Exposed strand edges pose an awkward chemical problem: their backbone groups need precisely placed hydrogen-bond partners, while the side chains around them can be anything from greasy to charged. This site, on a putative DNA-binding protein from Pseudonocardia, offered two such edges flanked by aliphatic, aromatic and arginine side chains. All structures and binding outcomes here were computed rather than measured.

Target sequence: MPDAQPSSSPDSLPLSGELLRALREQTGLSQNQARKAAGVGQSSLSRTEAGESRPTPRLVRAVLQVYAQHGVDSLTPERIDELVEQAQALEVERVDARVVLQSGSAHRFQWRIHEAERVARLVRSYHPSVIIGPLQTRSYAGAVFTPDAQLDEQDAAQSVDARMERAQLLADPSRSWQMVQNEQALRWLVGSYRQQAEQLESIAGIATQPNVSFRVLALDTVAPRPAPVSGFHLYDDTQALVGTESGSTLIQDPDYIAMYAQLHAELSELALSEGESLELVRHLADDYRERS

Starting minibinder, 87 residues: GERMKVTIEMEDPDGNPIIMQEIELSEDSEIAKKIRELLRKEYNGEKSRLEVAIEILEFLIERVEDEEIREILEYMLKMAKEIFEAQ

Predicted starting complex, target first:
């Protein structure tokens, strides 16, 4: 076989936002068309091409596979692998790690959550077992954070106040909320019958807002595999908050965000319509009100 | 009981979190004591922030019972070790 000379052509250029843009332009796809075909978030491709965000390995592979299918012959599997490896190296070079200990309530983590919520224009949420935080009334939130052996009364009250501050963001009509709520959470009594009725009545009101999509995942729905056991929130396509009973995780890694976005979409497809969901909530609210 | 939160953060050079994991601990637990010991080595300049984070991650992975948390810690450890070995 003849020896190949190293190429100085554009086909050998290192990964950059400008290279990704040039390759997309060779396909004739707009950014919106490319991101839809690749399953990439609305703003992620735009920021990456502009150099405002780091090209991640997942984004690079996803878009380059699309571009190869749309006639960019230079994007052999080997070339795609090479560019993905360069994205991986960029992640390693730009990461730092630190550990912080805080007594009592974790103020640092709560402020990061608050900032993510404050800047987000779309919040997608799911919770299997408790009512999604921004939907919680003060009385319901109080029942969830009622002091036990691991929380004192002051920390519980502060946690309730923090949840109430997040709930105020629902009043901003410029923000969109897409919520999928397991039916179990609507039925599980975490406080009194009166408190539960008030909570469900509040959801029924919020669910009529044009900026809120509230959908219930019915009890008899077959769960996706693997079954989601933790609640989560997606703030735009930039951050995910995942809760477990042992702790919470705030993630900006695009691969994790894409995974939770896909899960949220699957749960939404399985959920009752918004109308059916509202009808169920009103029915449950009336039932608890009569028992109170 | 007195409760503590340990937060492990992986950040980009601009200080934005790539991933943050919060774990609740009892203030008097052996885990909390060990983490304080390791953090003192960072404060005293005996070990870098990255070296201490790696040691804390290795310690926690062996003791955390929540599998979802362990998977996140393992992901963070892999990333931290790759950074350390690239220096």
């Amino acid at each position: 076989m003849p020896d190949a000379q190293p190429s100085s052509s554009p086909d050998s250029l290192p990964l950059s936002g400008e290279l990704l843009r040039a390759l997309r332009e060779q396909t004739g796809l707009s950014q919106n068309q490319a991101r839809k075909a690749a399953g990439v978030g609305q703003s992620s491709l735009s920021r990456t091409e502009a150099g405002e965000s780091r090209p991640t390995p997942r984004l690079v592979r996803a878009v380059l596979q699309v571009y190869a299918q749309h006639g960019v012959d230079s994007l052999t599997p080997e070339r795609i692998d090479e560019l993905v490896e360069q994205a991986q190296a960029l992640e390693v070079e730009r990461v730092d790690a630190r550990v912080v200990l805080q007594s009592g309530s974790a103020h640092r983590f709560q402020w990061r959550i608050h900032e993510a919520e404050r800047v987000a224009r779309l919040v997608r949420s799911y919770h299997p077992s408790v009512i999604i935080g921004p939907l919680q009334t003060r009385s319901y939130a109080g029942a969830v954070f009622t002091p036990d052996a691991q929380l004192d009364e002051q920390d519980a009250a502060q946690s309730v106040d923090a949840r109430m501050e997040r709930a105020q963001l629902l009043a901003d009509p410029s923000r969109s909320w897409q919520m999928v709520q397991n039916e179990q959470a609507l039925r599980w009594l975490v406080g009194s019958y009166r408190q539960q009725a008030e909570q469900l009545e509040s959801i029924a009101g919020i669910a009529t807002q044009p900026n809120v999509s509230f959908r219930v995942l019915a009890l008899d729905t077959v769960a996706p595999r693997p079954a989601p056991v933790s609640g989560f929130h997606l703030y735009d396509d930039t951050q995910a908050l995942v809760g477990t009973e042992s702790g919470s995780t705030l993630i900006q890694d695009p691969d994790y965000i894409a995974m939770y976005a896909q899960l949220h979409a699957e749960l939404s497809e399985l959920a009752l319509s918004e109308g059916e969901s509202l009808e169920l909530v009103r029915h449950l609210a009336d039932d608890y009100r009569e028992r109170s | 009981g007195e409760r503590m939160k340990v937060t492990i953060e992986m950040e980009d050079p601009d200080g934005n979190p790539i991933i943050m994991q919060e774990i609740e601990l009892s203030e008097d637990s052996e885990i909390a004591k060990k983490i304080r010991e390791l953090l003192r080595k960072e404060y005293n300049g005996e070990k870098s922030r990255l070296e201490v984070a790696i040691e804390i991650l290795e310690f926690l992975i062996e003791r955390v019972e929540d599998e979802e948390i362990r998977e996140i810690l393992e992901y963070m450890l892999k990333m931290a070790k790759e950074i350390f070995e690239a220096q």

The binder's first strand paired with the target between Asp96 and Gly104, and its second between Ser248 and Asp253, with three binder helices adding side-chain contacts. Each round mutated the parent sequence, meaning the best design up to that point.

In round 1, arginine 3 to aspartate and proline 17 to serine left the predicted hold on the target about as it was. Position 3, on the first strand, lost its packing against the target's Gln150 but kept its backbone bond to Gly104. In the loop, Ser17 hydrogen-bonded to target Arg112, where proline had rested on that arginine and bonded through its backbone to Gln252. Neither mutation was kept.

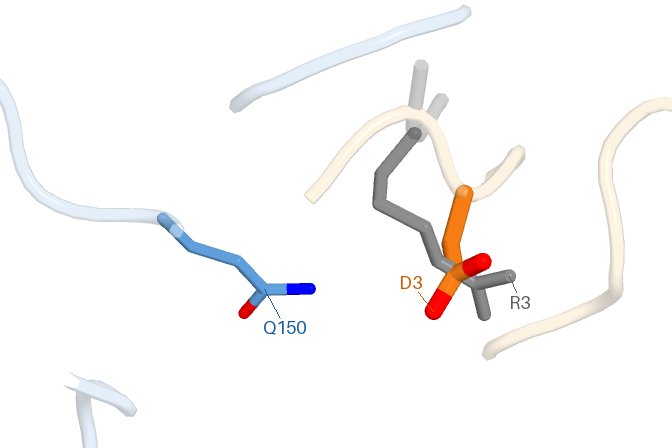
Arginine 3 to aspartate beside target Gln150, with the old side chain gray, the new one orange and the target blue. Here and below, any dashes link polar atoms that lie close in one sampled model; the description keeps to bonds found in a majority of the models.

Round 2 changed glutamate 9 to aspartate and glutamate 82 to aspartate. Modelled with the target, the variant seemed no different as a binder, so the parent sequence stayed. The shorter Asp9, on the first strand, lost the salt bridge to target Arg98 but still reached Arg108 and Arg112. Position 82, in the third helix, had no lasting target contact either way.

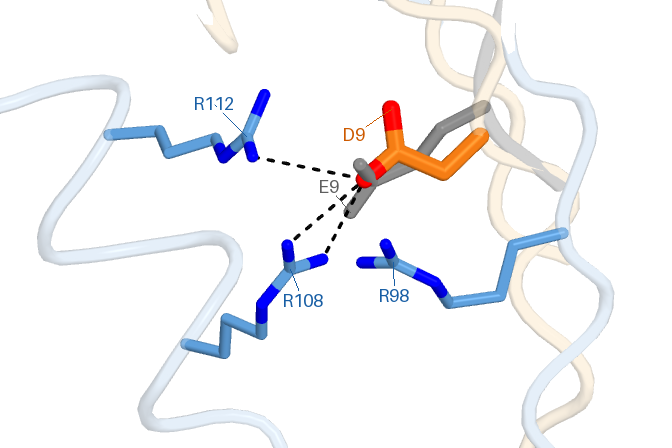
Glutamate 9 to aspartate, with target Arg98, Arg108 and Arg112.

Round 3, valine 6 to tyrosine with isoleucine 18 to methionine, gave a predicted loss of affinity and was dropped. Val6 had touched target Leu101, while Ile18, on the second strand, had met target Val95 and paired with the backbone of Gln252 and Asp253. The variant could not be placed reliably. Crowding by the tyrosine ring was plausible, but neither mutation was tested alone.

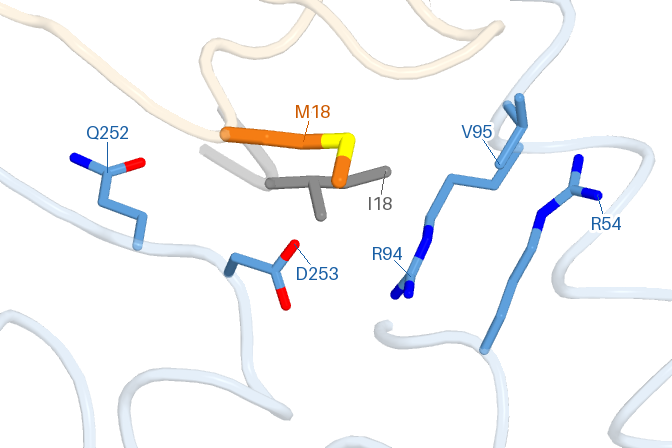
Isoleucine 18 to methionine, with target residues including Val95, Gln252 and Asp253.

In round 4, glutamate 22 to glutamine and arginine 49 to serine left the computed grip essentially unchanged, and were not kept. Gln22 preserved the second strand's contact with target Phe109 and its backbone bond to Ser248. Ser49, in the second helix, gave up a salt bridge to target Asp96 and packing against Ala97 and Arg98. It also removed a positive charge from beside that arginine, which may have offset the loss.

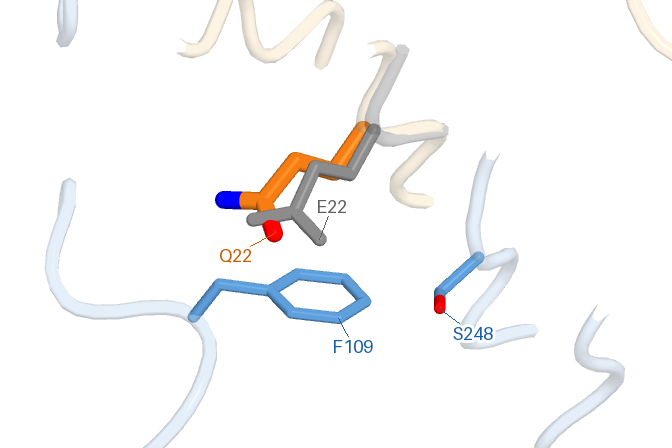
Glutamate 22 to glutamine near target Phe109 and Ser248, with the old binder laid onto the new pose.

Round 5 took glycine 1 to glutamate and tyrosine 75 to serine. In the modelled complex this looked like a weaker binder, and it was discarded. Gly1 had made no steady contact, whereas Tyr75, in the third helix, had hydrogen-bonded to target Asp253 and leaned on Tyr256. Serine has a hydroxyl but lacks the ring and the reach, making it the likelier cause, though no trustworthy structure emerged to check this.

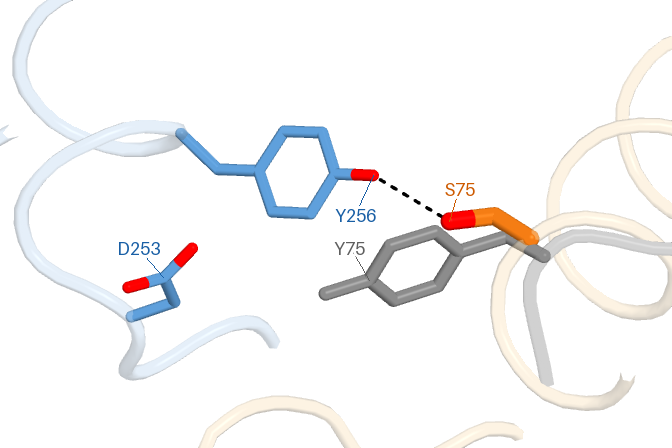
Tyrosine 75 to serine, with target Asp253 and Tyr256.

Round 6, glutamate 9 to lysine with aspartate 12 to proline, came out level in predicted affinity, so the parent sequence stood. Lys9 lost the salt bridges to target Arg98, Arg108 and Arg112 and sat close to the last of these, yet kept its backbone bond to Arg98. Loop position 12 only grazed the target before and after. Tolerance of a charge reversal suggested that backbone pairing mattered more here than charge.

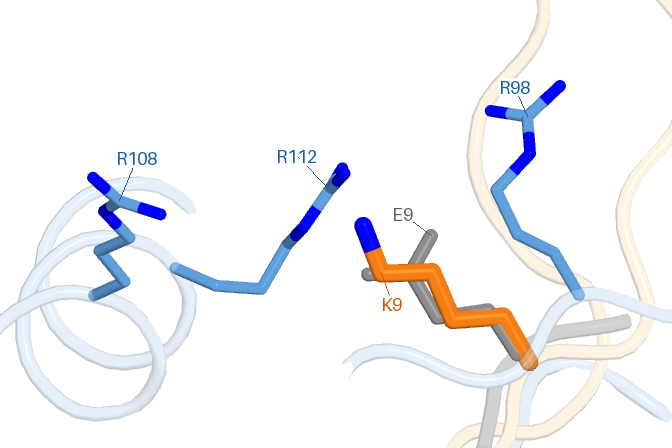
Glutamate 9 to lysine, with target Arg98, Arg108 and Arg112.

In round 7, lysine 5 to isoleucine and glutamate 11 to tyrosine tightened the predicted hold, and both entered the parent sequence. Ile5 kept the backbone bond to target Gln102, though the contact with Ala106 lapsed. Tyr11 exchanged salt bridges to target Arg98 and Arg108 for packing across Val95, Asp96 and Arg98, plus a hydrogen bond to Arg98. Both new residues suit β-strands, so a steadier first strand may have helped alongside the ring's broader coverage.

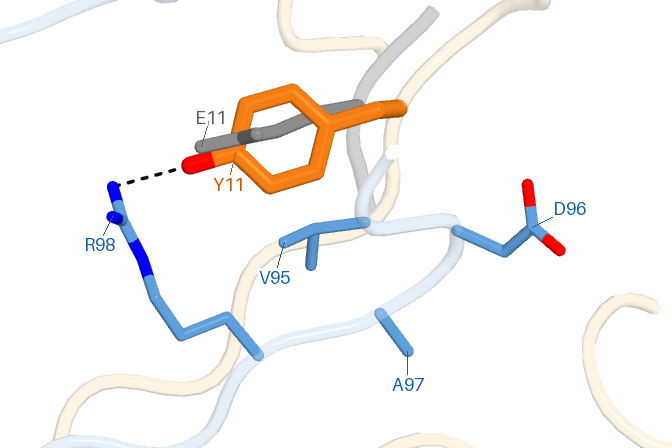
Glutamate 11 to tyrosine beside target Val95 to Arg98, with the old binder laid onto the new pose.

Round 8 introduced glutamine 21 to arginine and alanine 53 to glycine. The modelled variant appeared to be a far weaker binder and was dropped. Gln21, on the second strand, had hydrogen-bonded to target Thr249 and the Ser248 backbone, while Ala53 had only brushed target Ala97 and Val99. No dependable pose was found. Arginine may have been too long for the space, or glycine may have destabilized the second helix.

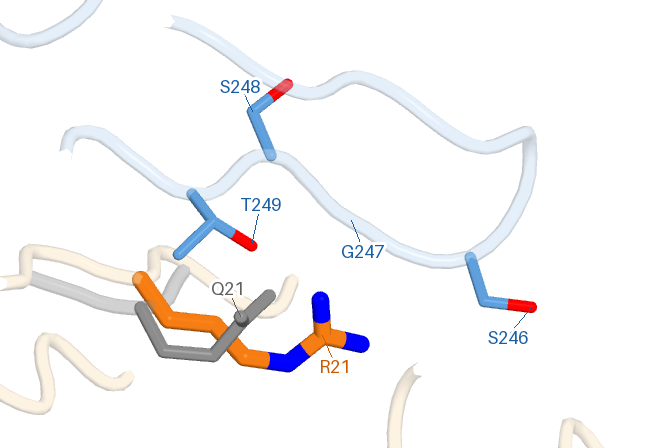
Glutamine 21 to arginine beside target Ser246 to Thr249, with the variant laid onto the earlier pose.

Round 9, methionine 10 to isoleucine with glutamate 68 to arginine, brought a predicted affinity gain and was carried forward. Ile10 touched target Ala97 more lightly than methionine had. Arg68, in the third helix, kept a hydrogen bond to target Ser230 but lost the packing against Val229. These contacts did not explain the gain, although isoleucine's preference for strands might have contributed.

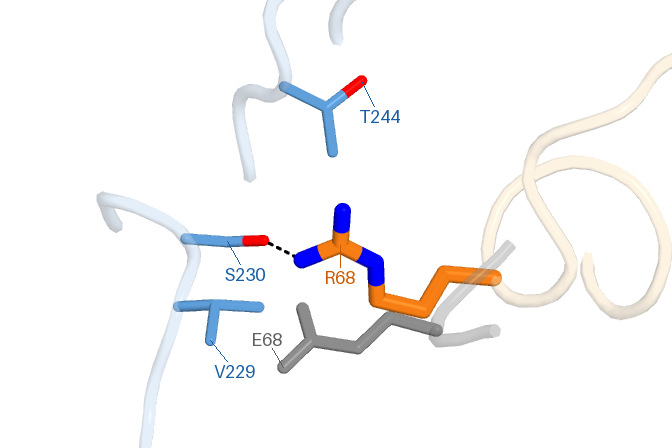
Glutamate 68 to arginine, with target Val229, Ser230 and Thr244.

In round 10, isoleucine 56 to methionine and aspartate 66 to threonine left the predicted hold much looser, and neither was kept. Ile56, in the second helix, had rested against target Val99, while Asp66, in a loop, had lain lightly by target Thr244 and Ser246. The variant's placement was too uncertain to read. Disturbed hydrophobic packing was one possibility, and an altered turn into the third helix was another.

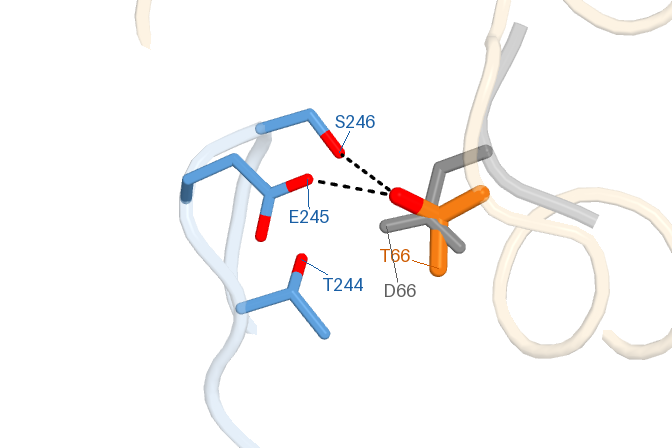
Aspartate 66 to threonine, with target Thr244, Glu245 and Ser246.

Round 11 changed proline 17 to methionine and isoleucine 18 to leucine. Modelled in complex, this seemed a stronger binder and became the parent sequence. Met17 lay against target Leu250 and Gln252, replacing proline's contact with Arg112 and backbone bond to Gln252. Leu18 kept its pairing with target Gln252 and recovered the backbone bond and packing with Asp253 lost in round 9. Together they may have seated the start of the second strand better.

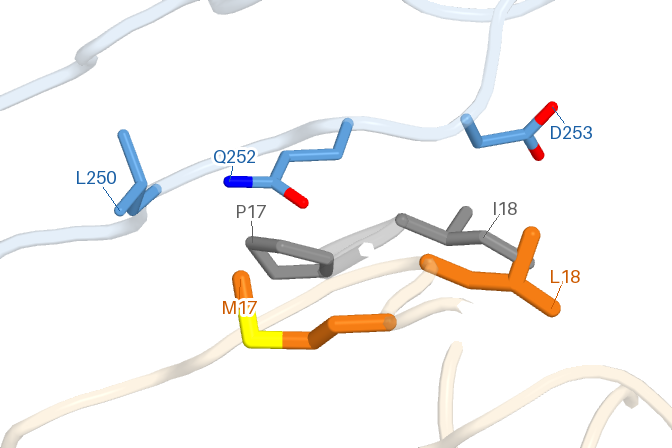
Proline 17 to methionine and isoleucine 18 to leucine near target Leu250, Gln252 and Asp253, with the old binder laid onto the new pose.

Round 12, glutamate 22 to valine with arginine 68 back to glutamate, raised the predicted affinity, and both were adopted. Val22 kept the contacts with target Phe109 and Ser248 and added Ala106. Glu68 touched target Val229 and bonded to Ser230, giving up the salt bridge that arginine had by then formed with target Glu245. Since glutamine at position 22 had brought no evident benefit, valine's nonpolar, branched shape seemed a better explanation than charge removal, though its effect was not isolated.

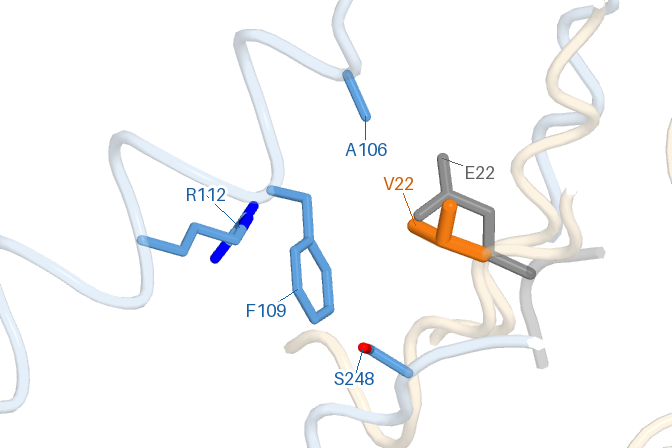
Glutamate 22 to valine, with target Ala106, Phe109, Arg112 and Ser248.

In round 13, isoleucine 5 to tyrosine and valine 6 to tryptophan greatly loosened the computed hold and were rejected. Where valine had made only slight contact, Trp6 pressed on target Leu101, Gln102 and Ser103, and the first strand slipped by two residues. The backbone partner of binder position 5 moved from target Gln102 to Gly104, and those of positions 7 and 9 moved in step. The large rings probably could not fit the original alignment.

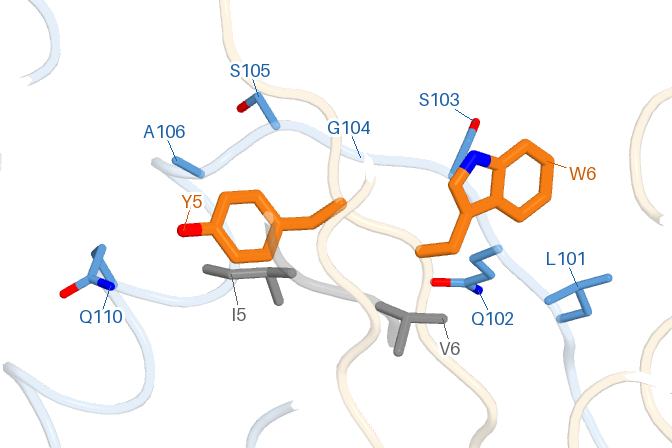
Isoleucine 5 to tyrosine and valine 6 to tryptophan beside target Leu101 to Ala106, with the old binder laid onto the new pose.

Round 14 took glutamine 21 to asparagine and isoleucine 69 to methionine. The modelled variant appeared to bind more strongly and was kept. Asn21 retained only the hydrogen bond to target Thr249, and position 69, in the third helix, shifted its packing from target Thr244 to Gly247. Nearby, binder Asp66 gained hydrogen bonds to target Thr244 and the backbones of Glu245 and Ser246, suggesting that its loop had settled closer.

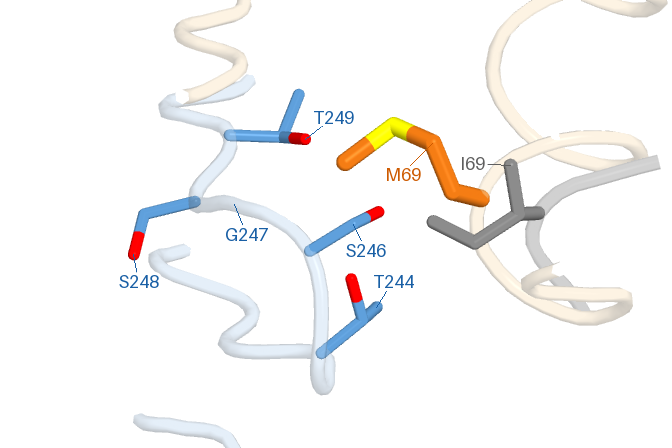
Isoleucine 69 to methionine, with target Thr244 and Ser246 to Thr249.

The round 14 design was the best overall, with a confidently modelled interface and far better predicted binding than the start.

Final sequence: GERMIVTIEIYDPDGNMLIMNVIELSEDSEIAKKIRELLRKEYNGEKSRLEVAIEILEFLIERVEDEEMREILEYMLKMAKEIFEAQ

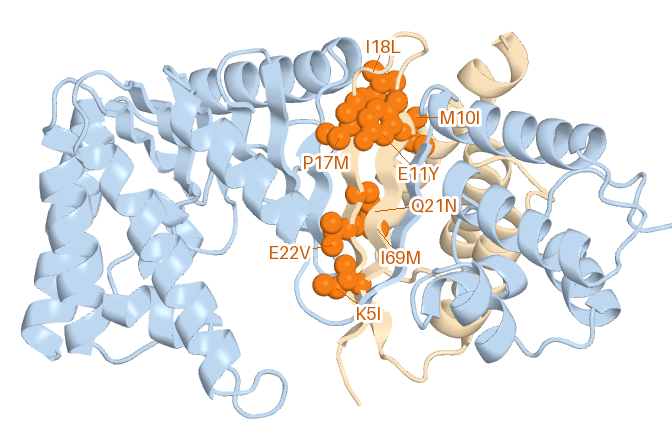
The final complex, with the target pale blue, the binder pale orange and side chains that differ from the start as orange spheres.

Above all, the predictions favored a binder that stayed paired with both target strand edges, through binder positions 3, 5, 7, 9 and 11 on one side and 18, 20, 22 and 24 on the other. They favored strand-forming, largely hydrophobic side chains at 5, 10, 11 and 22, methionine at 17 and 69, leucine at 18 and a short amide at 21. The best design also retained Ile56 against target Val99, Asp66 bonded around target Ser246, and Tyr75 against target Asp253 and Tyr256. Charge at binder positions 3, 9 and 49 seemed negotiable.

The changes to avoid were large rings at 6, arginine at 21 with glycine at 53, methionine at 56 with threonine at 66, and loss of the ring at 75. Because every mutation came with a partner, each of these single-position preferences remained an inference.